Designing an antibody against a Hint domain-containing protein

The target is a Hedgehog/Intein (Hint) domain-containing protein from Pseudooceanicola marinus, possibly just one domain of it. The site combines strands and loops, and the binder is an antibody Fv. All structures and binding effects here are computed, not measured, and may be mistaken.

Target sequence: MHPEYAKSYPARNSSGARHAAVIPSDSTDLPVRPRALYVGTGGDLALRDAAGVVAIRRNVAAGTEIAFEAVRVMATGTTASDILAIW

Starting antibody: VH: QVQLQQSGPELVRPGVSVKISCKGSGYTFTTNLLHWVKQSHAKSLEWIGVFLPYNGSANYNQKFKGRATMTVDKSSSTAYMELARLTSEDSAIYYCARDDVDRRGSSGLAYWGQGTSVTVSS VL: DIVLTQSPASLAVSLGQRATISCRASESLLLFGNNVLNWFQQKPGQPPKLLISAASNLESGVPARFIGSGSGTDFSLNIHPVEEDDTAMYFCQQSKKTPYTFGGGTKLEIK

Co-folded model of the target and the binder:
Amino acid sequence: MHPEYAKSYPARNSSGARHAAVIPSDSTDLPVRPRALYVGTGGDLALRDAAGVVAIRRNVAAGTEIAFEAVRVMATGTTASDILAIW
Amino acid sequence: QVQLQQSGPELVRPGVSVKISCKGSGYTFTTNLLHWVKQSHAKSLEWIGVFLPYNGSANYNQKFKGRATMTVDKSSSTAYMELARLTSEDSAIYYCARDDVDRRGSSGLAYWGQGTSVTVSS
Amino acid sequence: DIVLTQSPASLAVSLGQRATISCRASESLLLFGNNVLNWFQQKPGQPPKLLISAASNLESGVPARFIGSGSGTDFSLNIHPVEEDDTAMYFCQQSKKTPYTFGGGTKLEIK
């Protein structure tokens, strides 16, 4: 978890108060642990969890909100775009 | 202990293909990205591509797209990189490398195979 | 493509002194406040060895005398004190944007 997240943000079980664009990365975690991801343009999502497990959510429809605390959105394996992290 | 063991040296003529293997052990092979890197004359390092063994997703350096093909045999935990239409400029050492699962929010290429020397001789 | 320019191409440093190796990127390597730049050491006949990730994160088993610093486009690797075992090639590498790229390398010799 990025240090700035712990200082500024509400508890995980609250409604989403913030969002930011996601740039998928093979090498860098998301700057915050999101409560959800929004997918603007549909496709596959390759997500890594806190245990380091990578799995692919295939064929995610445009406009879908995924309730998942992804640690990283991988560049390799992700074809979806216009992704927002919500926290 | 994580290990990446590559196939042995290749001496080939121009115009043919070579297929290099990289066998992973000491970890769950399908969970980490695997990269292929070319090193010419033990200096210049050039990224060929990255491959996710989970489902075969790949990104290739455009310079190698159409000539390099990365594949995997999950049952043997072995990745392959095939390079076609070889020229003398393809003479190099080829490495496979695995990313590090890092708890500090970033990762780098922490584990490397020993390298496979390819010599293209006319 | 992101170009990484290393300088100097080679340097010779006296035992116990400081070696400074620079890496300049053609565009910022920041992604969400993290610098996606790595440093590698390569000794003859060996594969590259990861020293530092995220510009400044020291890899496990790497001596603390290796210090990575910098942000955005300008990065450095400092080695102090330099030991004989440090004779090697050093490379920076970015993994922000495909194709992932390496610097041209810096040869360090102990004089």

Numbering is sequential along each chain. Initially, the target loop around D26, S27 and T28 meets both antibody chains, while target V54, I56, M74 and T76 lie against the heavy chain. The site also includes target R48 and R72. Each candidate is compared with the baseline, the best design so far.

What does heavy-chain L33->F do?

Prediction: It ranks far worse. Leucine rests against target D26, M74 and T76, whereas phenylalanine yields no reliable model of the complex. The ring may be too bulky for this space.

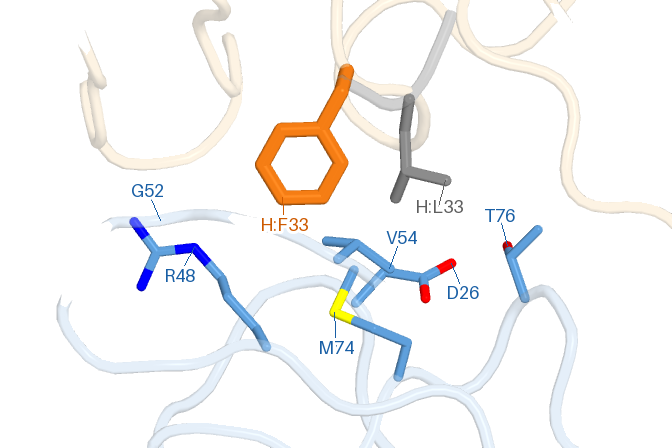
Heavy-chain L33->F near target D26, M74 and T76, with the old side chain gray, the new one orange and target residues blue. Throughout, dashed lines are the polar contacts of just the one model drawn; a bond that most other predictions lack is treated as absent in the text.

How does heavy-chain N59->S + D102->V + G105->S fare?

Prediction: It is expected to be a weaker binder. Position 59 loses its hydrogen bond to target T76, and position 102 has no steady contact either way. Position 105 keeps its backbone bond to target D29 and adds one to T28. The lost bond may matter, but no mutation is isolated.

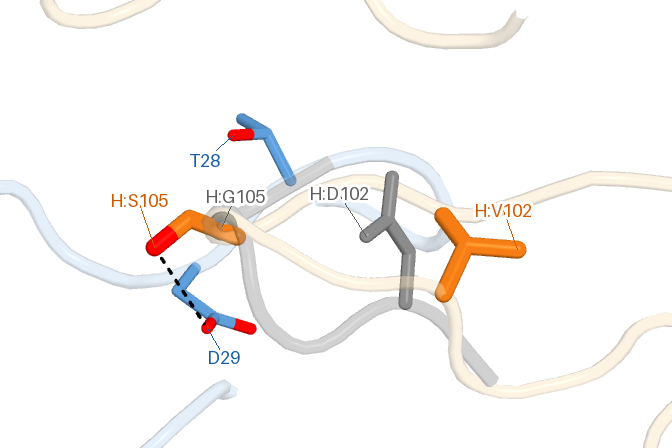
Heavy-chain G105->S + D102->V with target T28 and D29.

What follows from heavy-chain N55->I?

Prediction: It ranks about the same, so the baseline stays. Both side chains lie against target I56, suggesting that this contact does not need asparagine's amide.

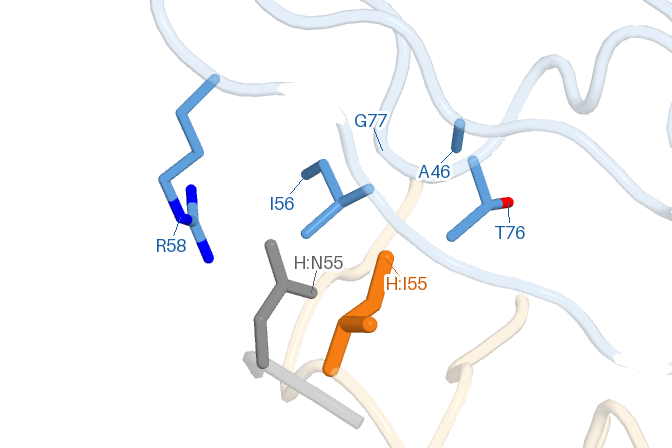
Heavy-chain N55->I near target I56 and R58.

What about heavy-chain L33->Y + N55->V + D102->W?

Prediction: This is a large predicted loss. The antibody cannot be placed with confidence, so its contacts are unknown. A ring at position 33 is a plausible cause, since phenylalanine alone has the same effect.

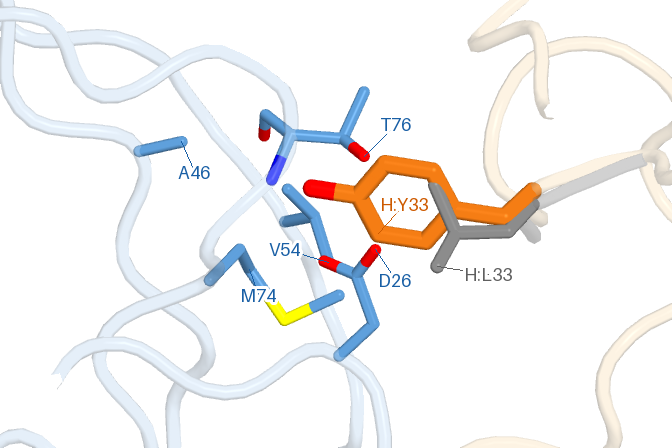
Heavy-chain L33->Y laid onto the baseline pose, near target D26, M74 and T76.

How does heavy-chain A58->T + V101->M + light-chain V36->F compare?

Prediction: It ranks worse. Heavy-chain M101 now presses against target R48, and light-chain F36 against target S27 and T28, where the valines only brushed them. Heavy-chain position 58 stays marginal. However, heavy-chain G105 and S107 lose their backbone bonds to target D29 and S27, which the added packing apparently cannot replace.

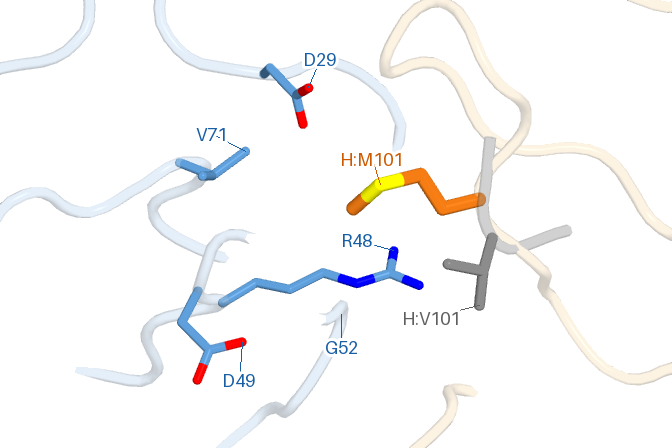
Heavy-chain V101->M near target R48 and G52.

What is the effect of light-chain L31->F + S95->L?

Prediction: The pair is predicted to strengthen binding and joins the baseline. The broad ring at 31 extends contact from target I23 to S25 and T28. Leucine at 95 trades a side-chain hydrogen bond to target S27 for packing, while keeping the backbone bond. Either mutation could supply the gain.

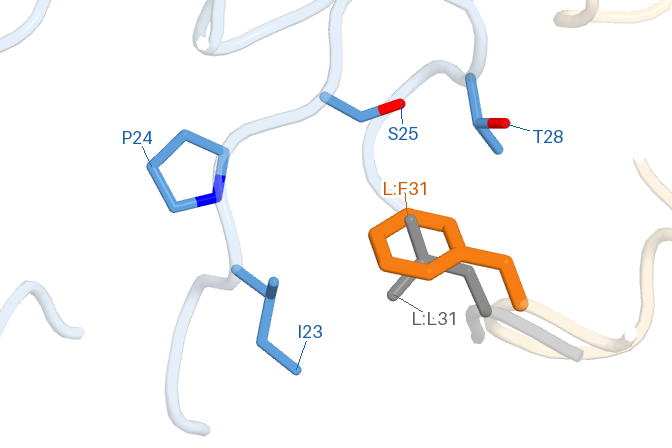
Light-chain L31->F near target I23, S25 and T28.

What happens with heavy-chain S107->D?

Prediction: It is a predicted gain and is carried forward. Serine's hydrogen bond to target R72 gives way to salt bridges with both R48 and R72, and the backbone bond to target S27 survives. A negative charge appears well matched to the two positive arginines.

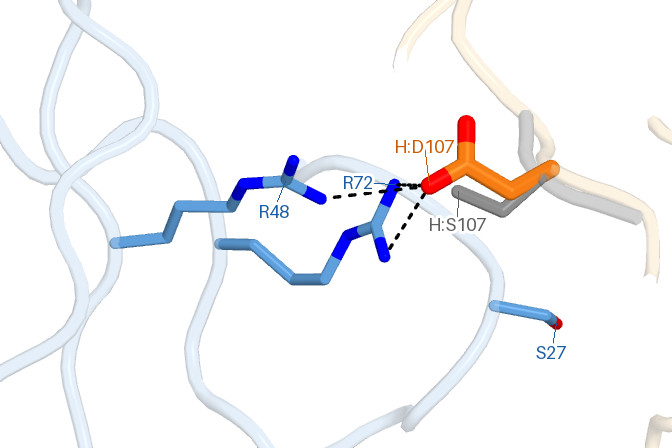
Heavy-chain S107->D with target S27, R48 and R72.

Where does light-chain L95->S + T98->S rank?

Prediction: It ranks about level and is not adopted. Position 95 keeps its backbone bond to target S27 but loses its packing, and position 98 has no steady contact. This hints that F31 mattered more than L95 in the earlier light-chain pair, though the mutation at 98 clouds the comparison.

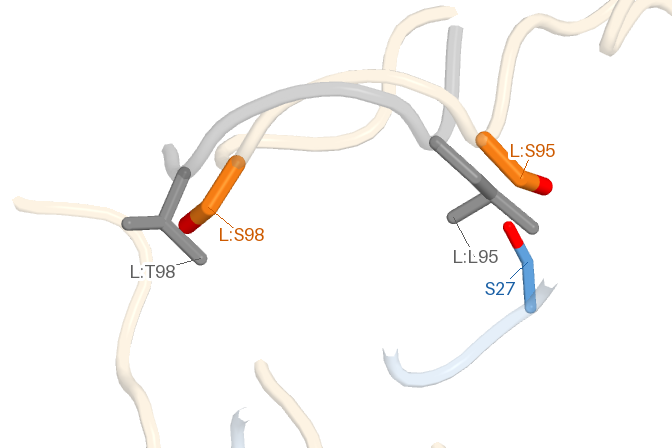
Light-chain L95->S + T98->S with target S27.

What comes of heavy-chain V50->S + light-chain N34->Q + T98->S?

Prediction: This candidate is expected to be a stronger binder and becomes the baseline. Heavy-chain S50 hydrogen-bonds to target T76, a polar residue that valine only leaned on. Light-chain Q34 keeps the contact with target T28, and light-chain S98 makes no steady one. Elsewhere, heavy-chain T31 gains a backbone bond to target V54, while heavy-chain N59 goes from bonding with target T76 to packing against it. No single mutation can be credited.

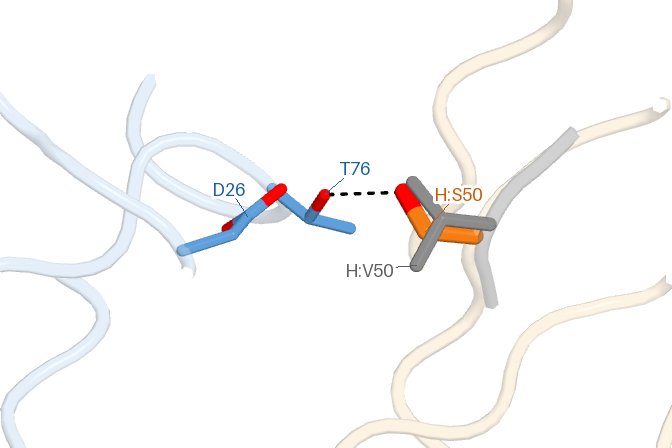
Heavy-chain V50->S with target D26 and T76.

What does heavy-chain S57->G change?

Prediction: It is predicted to weaken binding. Both residues only graze the target, but heavy-chain T31 loses its backbone bond to target V54, and heavy-chain Y54 leaves target I56. Glycine's flexibility may let the loop rearrange.

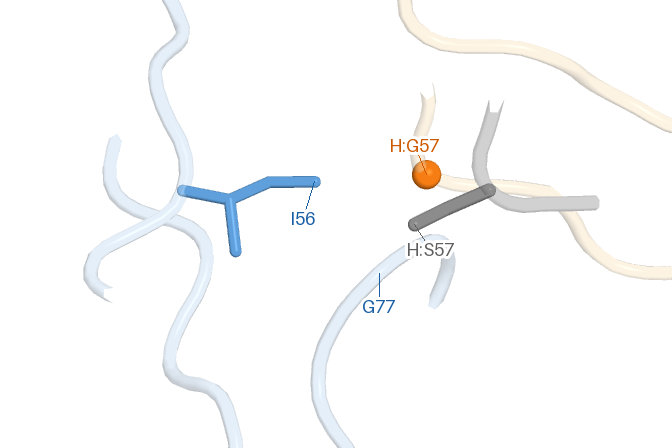
Heavy-chain S57->G with target I56 and G77.

How does heavy-chain S50->V + D107->S perform?

Prediction: It ranks far worse. These reversions remove the hydrogen bond from position 50 to target T76 and the salt bridges from position 107 to target R48 and R72. That supports the value of these polar contacts without separating their shares.

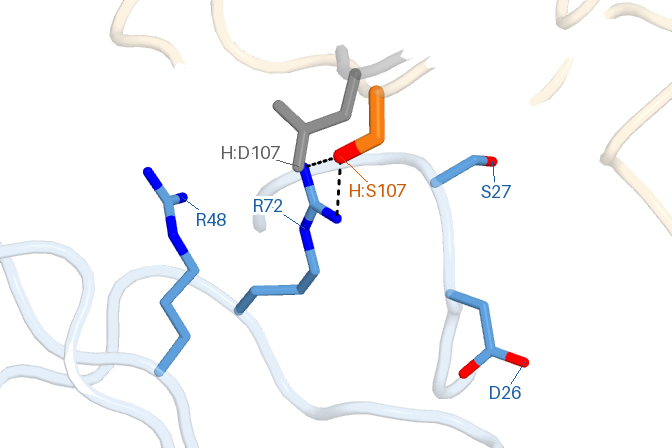
Heavy-chain D107->S near target S27, R48 and R72.

What results from heavy-chain T31->R + D100->S + V101->A?

Prediction: A much weaker binder is expected. Arginine makes new hydrogen bonds to target R48 and A51 but lacks threonine's backbone bond to V54. Alanine gives up the packing against target G52, and position 100 loses a faint contact with target R48. Another positive charge near the target's arginines may also be unfavorable.

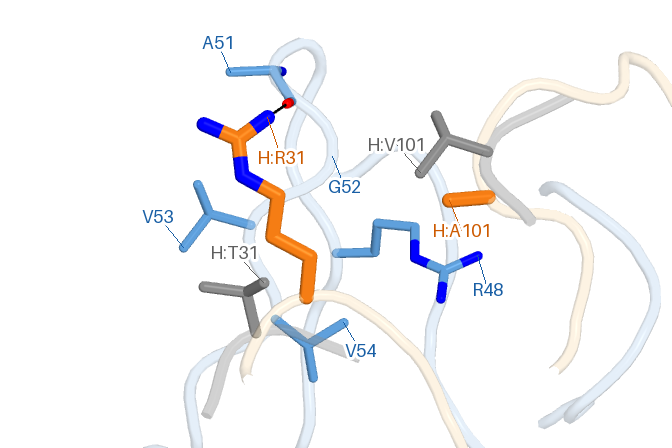
Heavy-chain T31->R + V101->A near target R48, G52 and V54.

And heavy-chain D99->L?

Prediction: This is a predicted loss. In the baseline, aspartate forms a salt bridge with target R48, whereas leucine merely skims target D26, S27 and R72. Similar size apparently cannot stand in for charge.

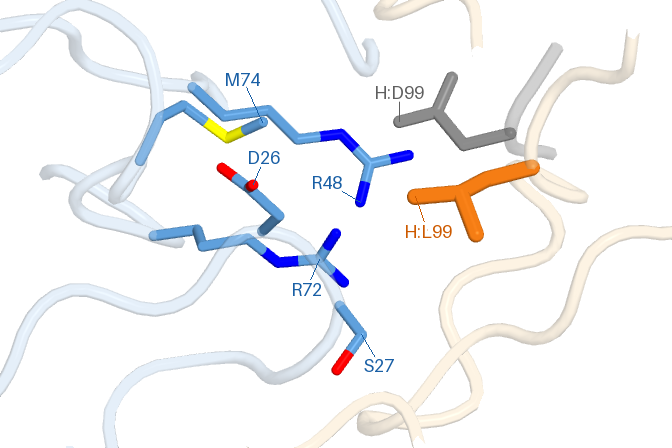
Heavy-chain D99->L near target D26, R48 and R72.

What does heavy-chain L52->W bring?

Prediction: It is predicted to be very damaging. Tryptophan keeps leucine's contacts with target V54, I56 and T76, reaches M74 and bonds to the T76 backbone. Yet heavy-chain T31 loses target V53 and V54, and heavy-chain L33 loses target M74. The large ring seems to gain contacts at its neighbors' expense.

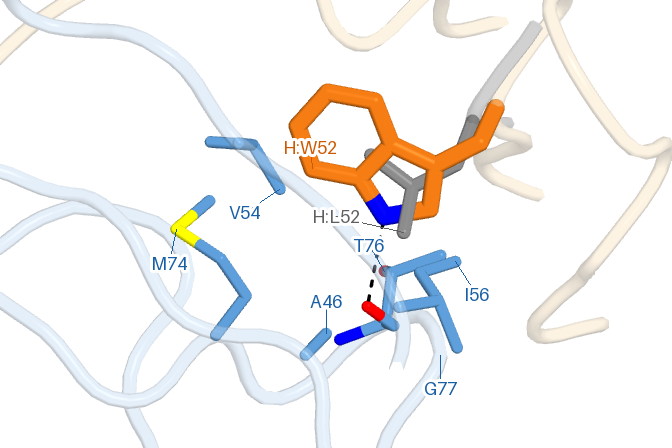
Heavy-chain L52->W near target V54, I56, M74 and T76.

How does heavy-chain L52->K + Y54->R + G105->R turn out?

Prediction: It ranks far worse, and no dependable pose emerges. Positions 52 and 54 previously covered the nonpolar stretch from target V54 to I56. Charges probably suit that surface poorly, although the mutation at 105 may contribute.

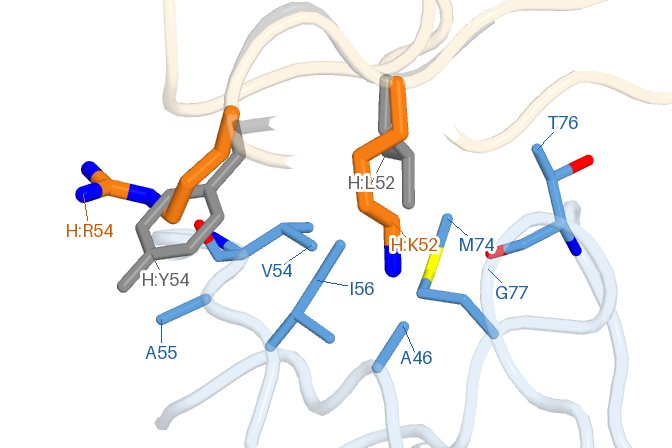
Heavy-chain L52->K + Y54->R laid onto the baseline pose, near target V54, A55 and I56.

What about heavy-chain D99->Y + light-chain Q34->R + Y100->S?

Prediction: Binding is predicted to weaken greatly, and the modelled complex is too uncertain to interpret. The replaced residues supplied, respectively, a salt bridge to target R48, packing against T28 and a hydrogen bond to D26. Losing any of these could matter.

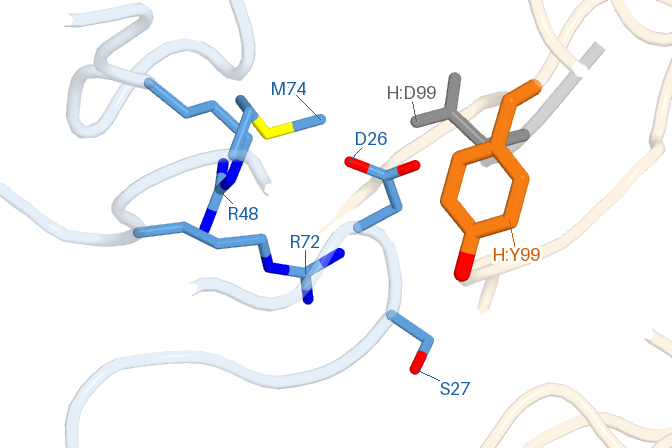
Heavy-chain D99->Y near target D26, R48 and R72.

What is the outcome of heavy-chain F51->Y?

Prediction: It ranks worse. Phenylalanine scarcely reaches target T76 and tyrosine makes no lasting contact, so the contacts do not explain this result.

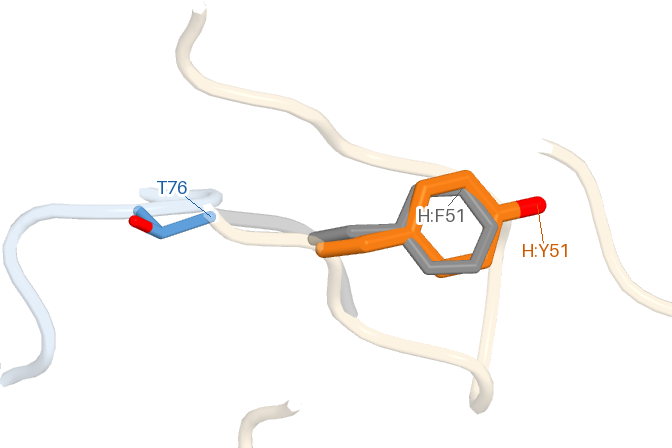
Heavy-chain F51->Y with target T76.

How does heavy-chain G105->K compare?

Prediction: It is expected to bind more weakly. The backbone bond to target D29 persists, but lysine adds no contact and heavy-chain V101 loses target G52. A side chain here may disturb the loop's shape.

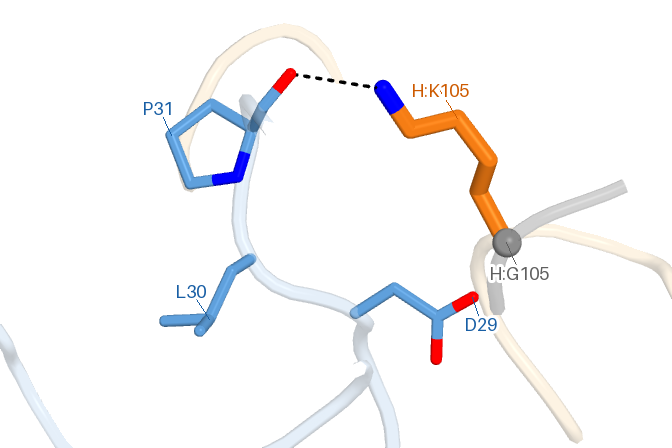
Heavy-chain G105->K with target D29, L30 and P31.

The best design overall carries heavy-chain V50->S + S107->D and light-chain L31->F + N34->Q + S95->L + T98->S. It ranks far better than the start, and its interface is predicted with confidence.

Final antibody: VH: QVQLQQSGPELVRPGVSVKISCKGSGYTFTTNLLHWVKQSHAKSLEWIGSFLPYNGSANYNQKFKGRATMTVDKSSSTAYMELARLTSEDSAIYYCARDDVDRRGSDGLAYWGQGTSVTVSS VL: DIVLTQSPASLAVSLGQRATISCRASESLLFFGQNVLNWFQQKPGQPPKLLISAASNLESGVPARFIGSGSGTDFSLNIHPVEEDDTAMYFCQQLKKSPYTFGGGTKLEIK

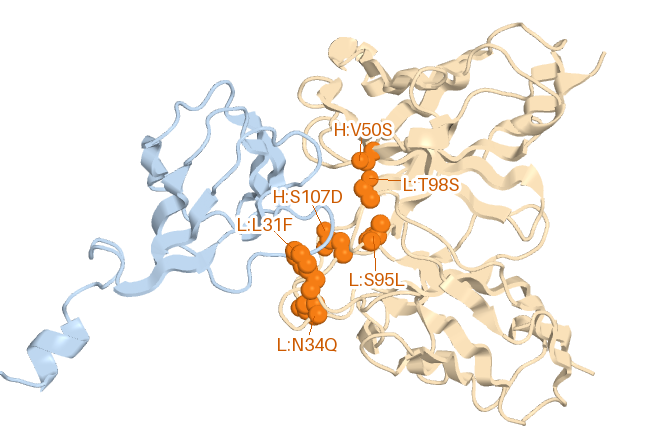
The final complex, with the target pale blue, the binder pale orange and side chains that differ from the start as orange spheres.

The predictions favor aspartates at heavy-chain 99 and 107, facing the target's R48 and R72 patch. They favor leucines at heavy-chain 33 and 52 against the surface formed by target V54, I56, M74 and T76. With less certainty, because these arrived alongside other mutations, they favor a small hydroxyl at heavy-chain 50 for target T76 and a ring at light-chain 31 for target I23, S25 and T28.

The preferred interface also keeps backbone bonds from heavy-chain T31, G105 and D107 to target V54, D29 and S27, and holds light-chain Y100 against target D26. On the heavy chain, the predictions argue against large rings at 33 or 52, glycine at 57, tyrosine at 51, replacing G105 and adding positive charge at the interface. Extra contacts tend not to pay when they cost those backbone bonds.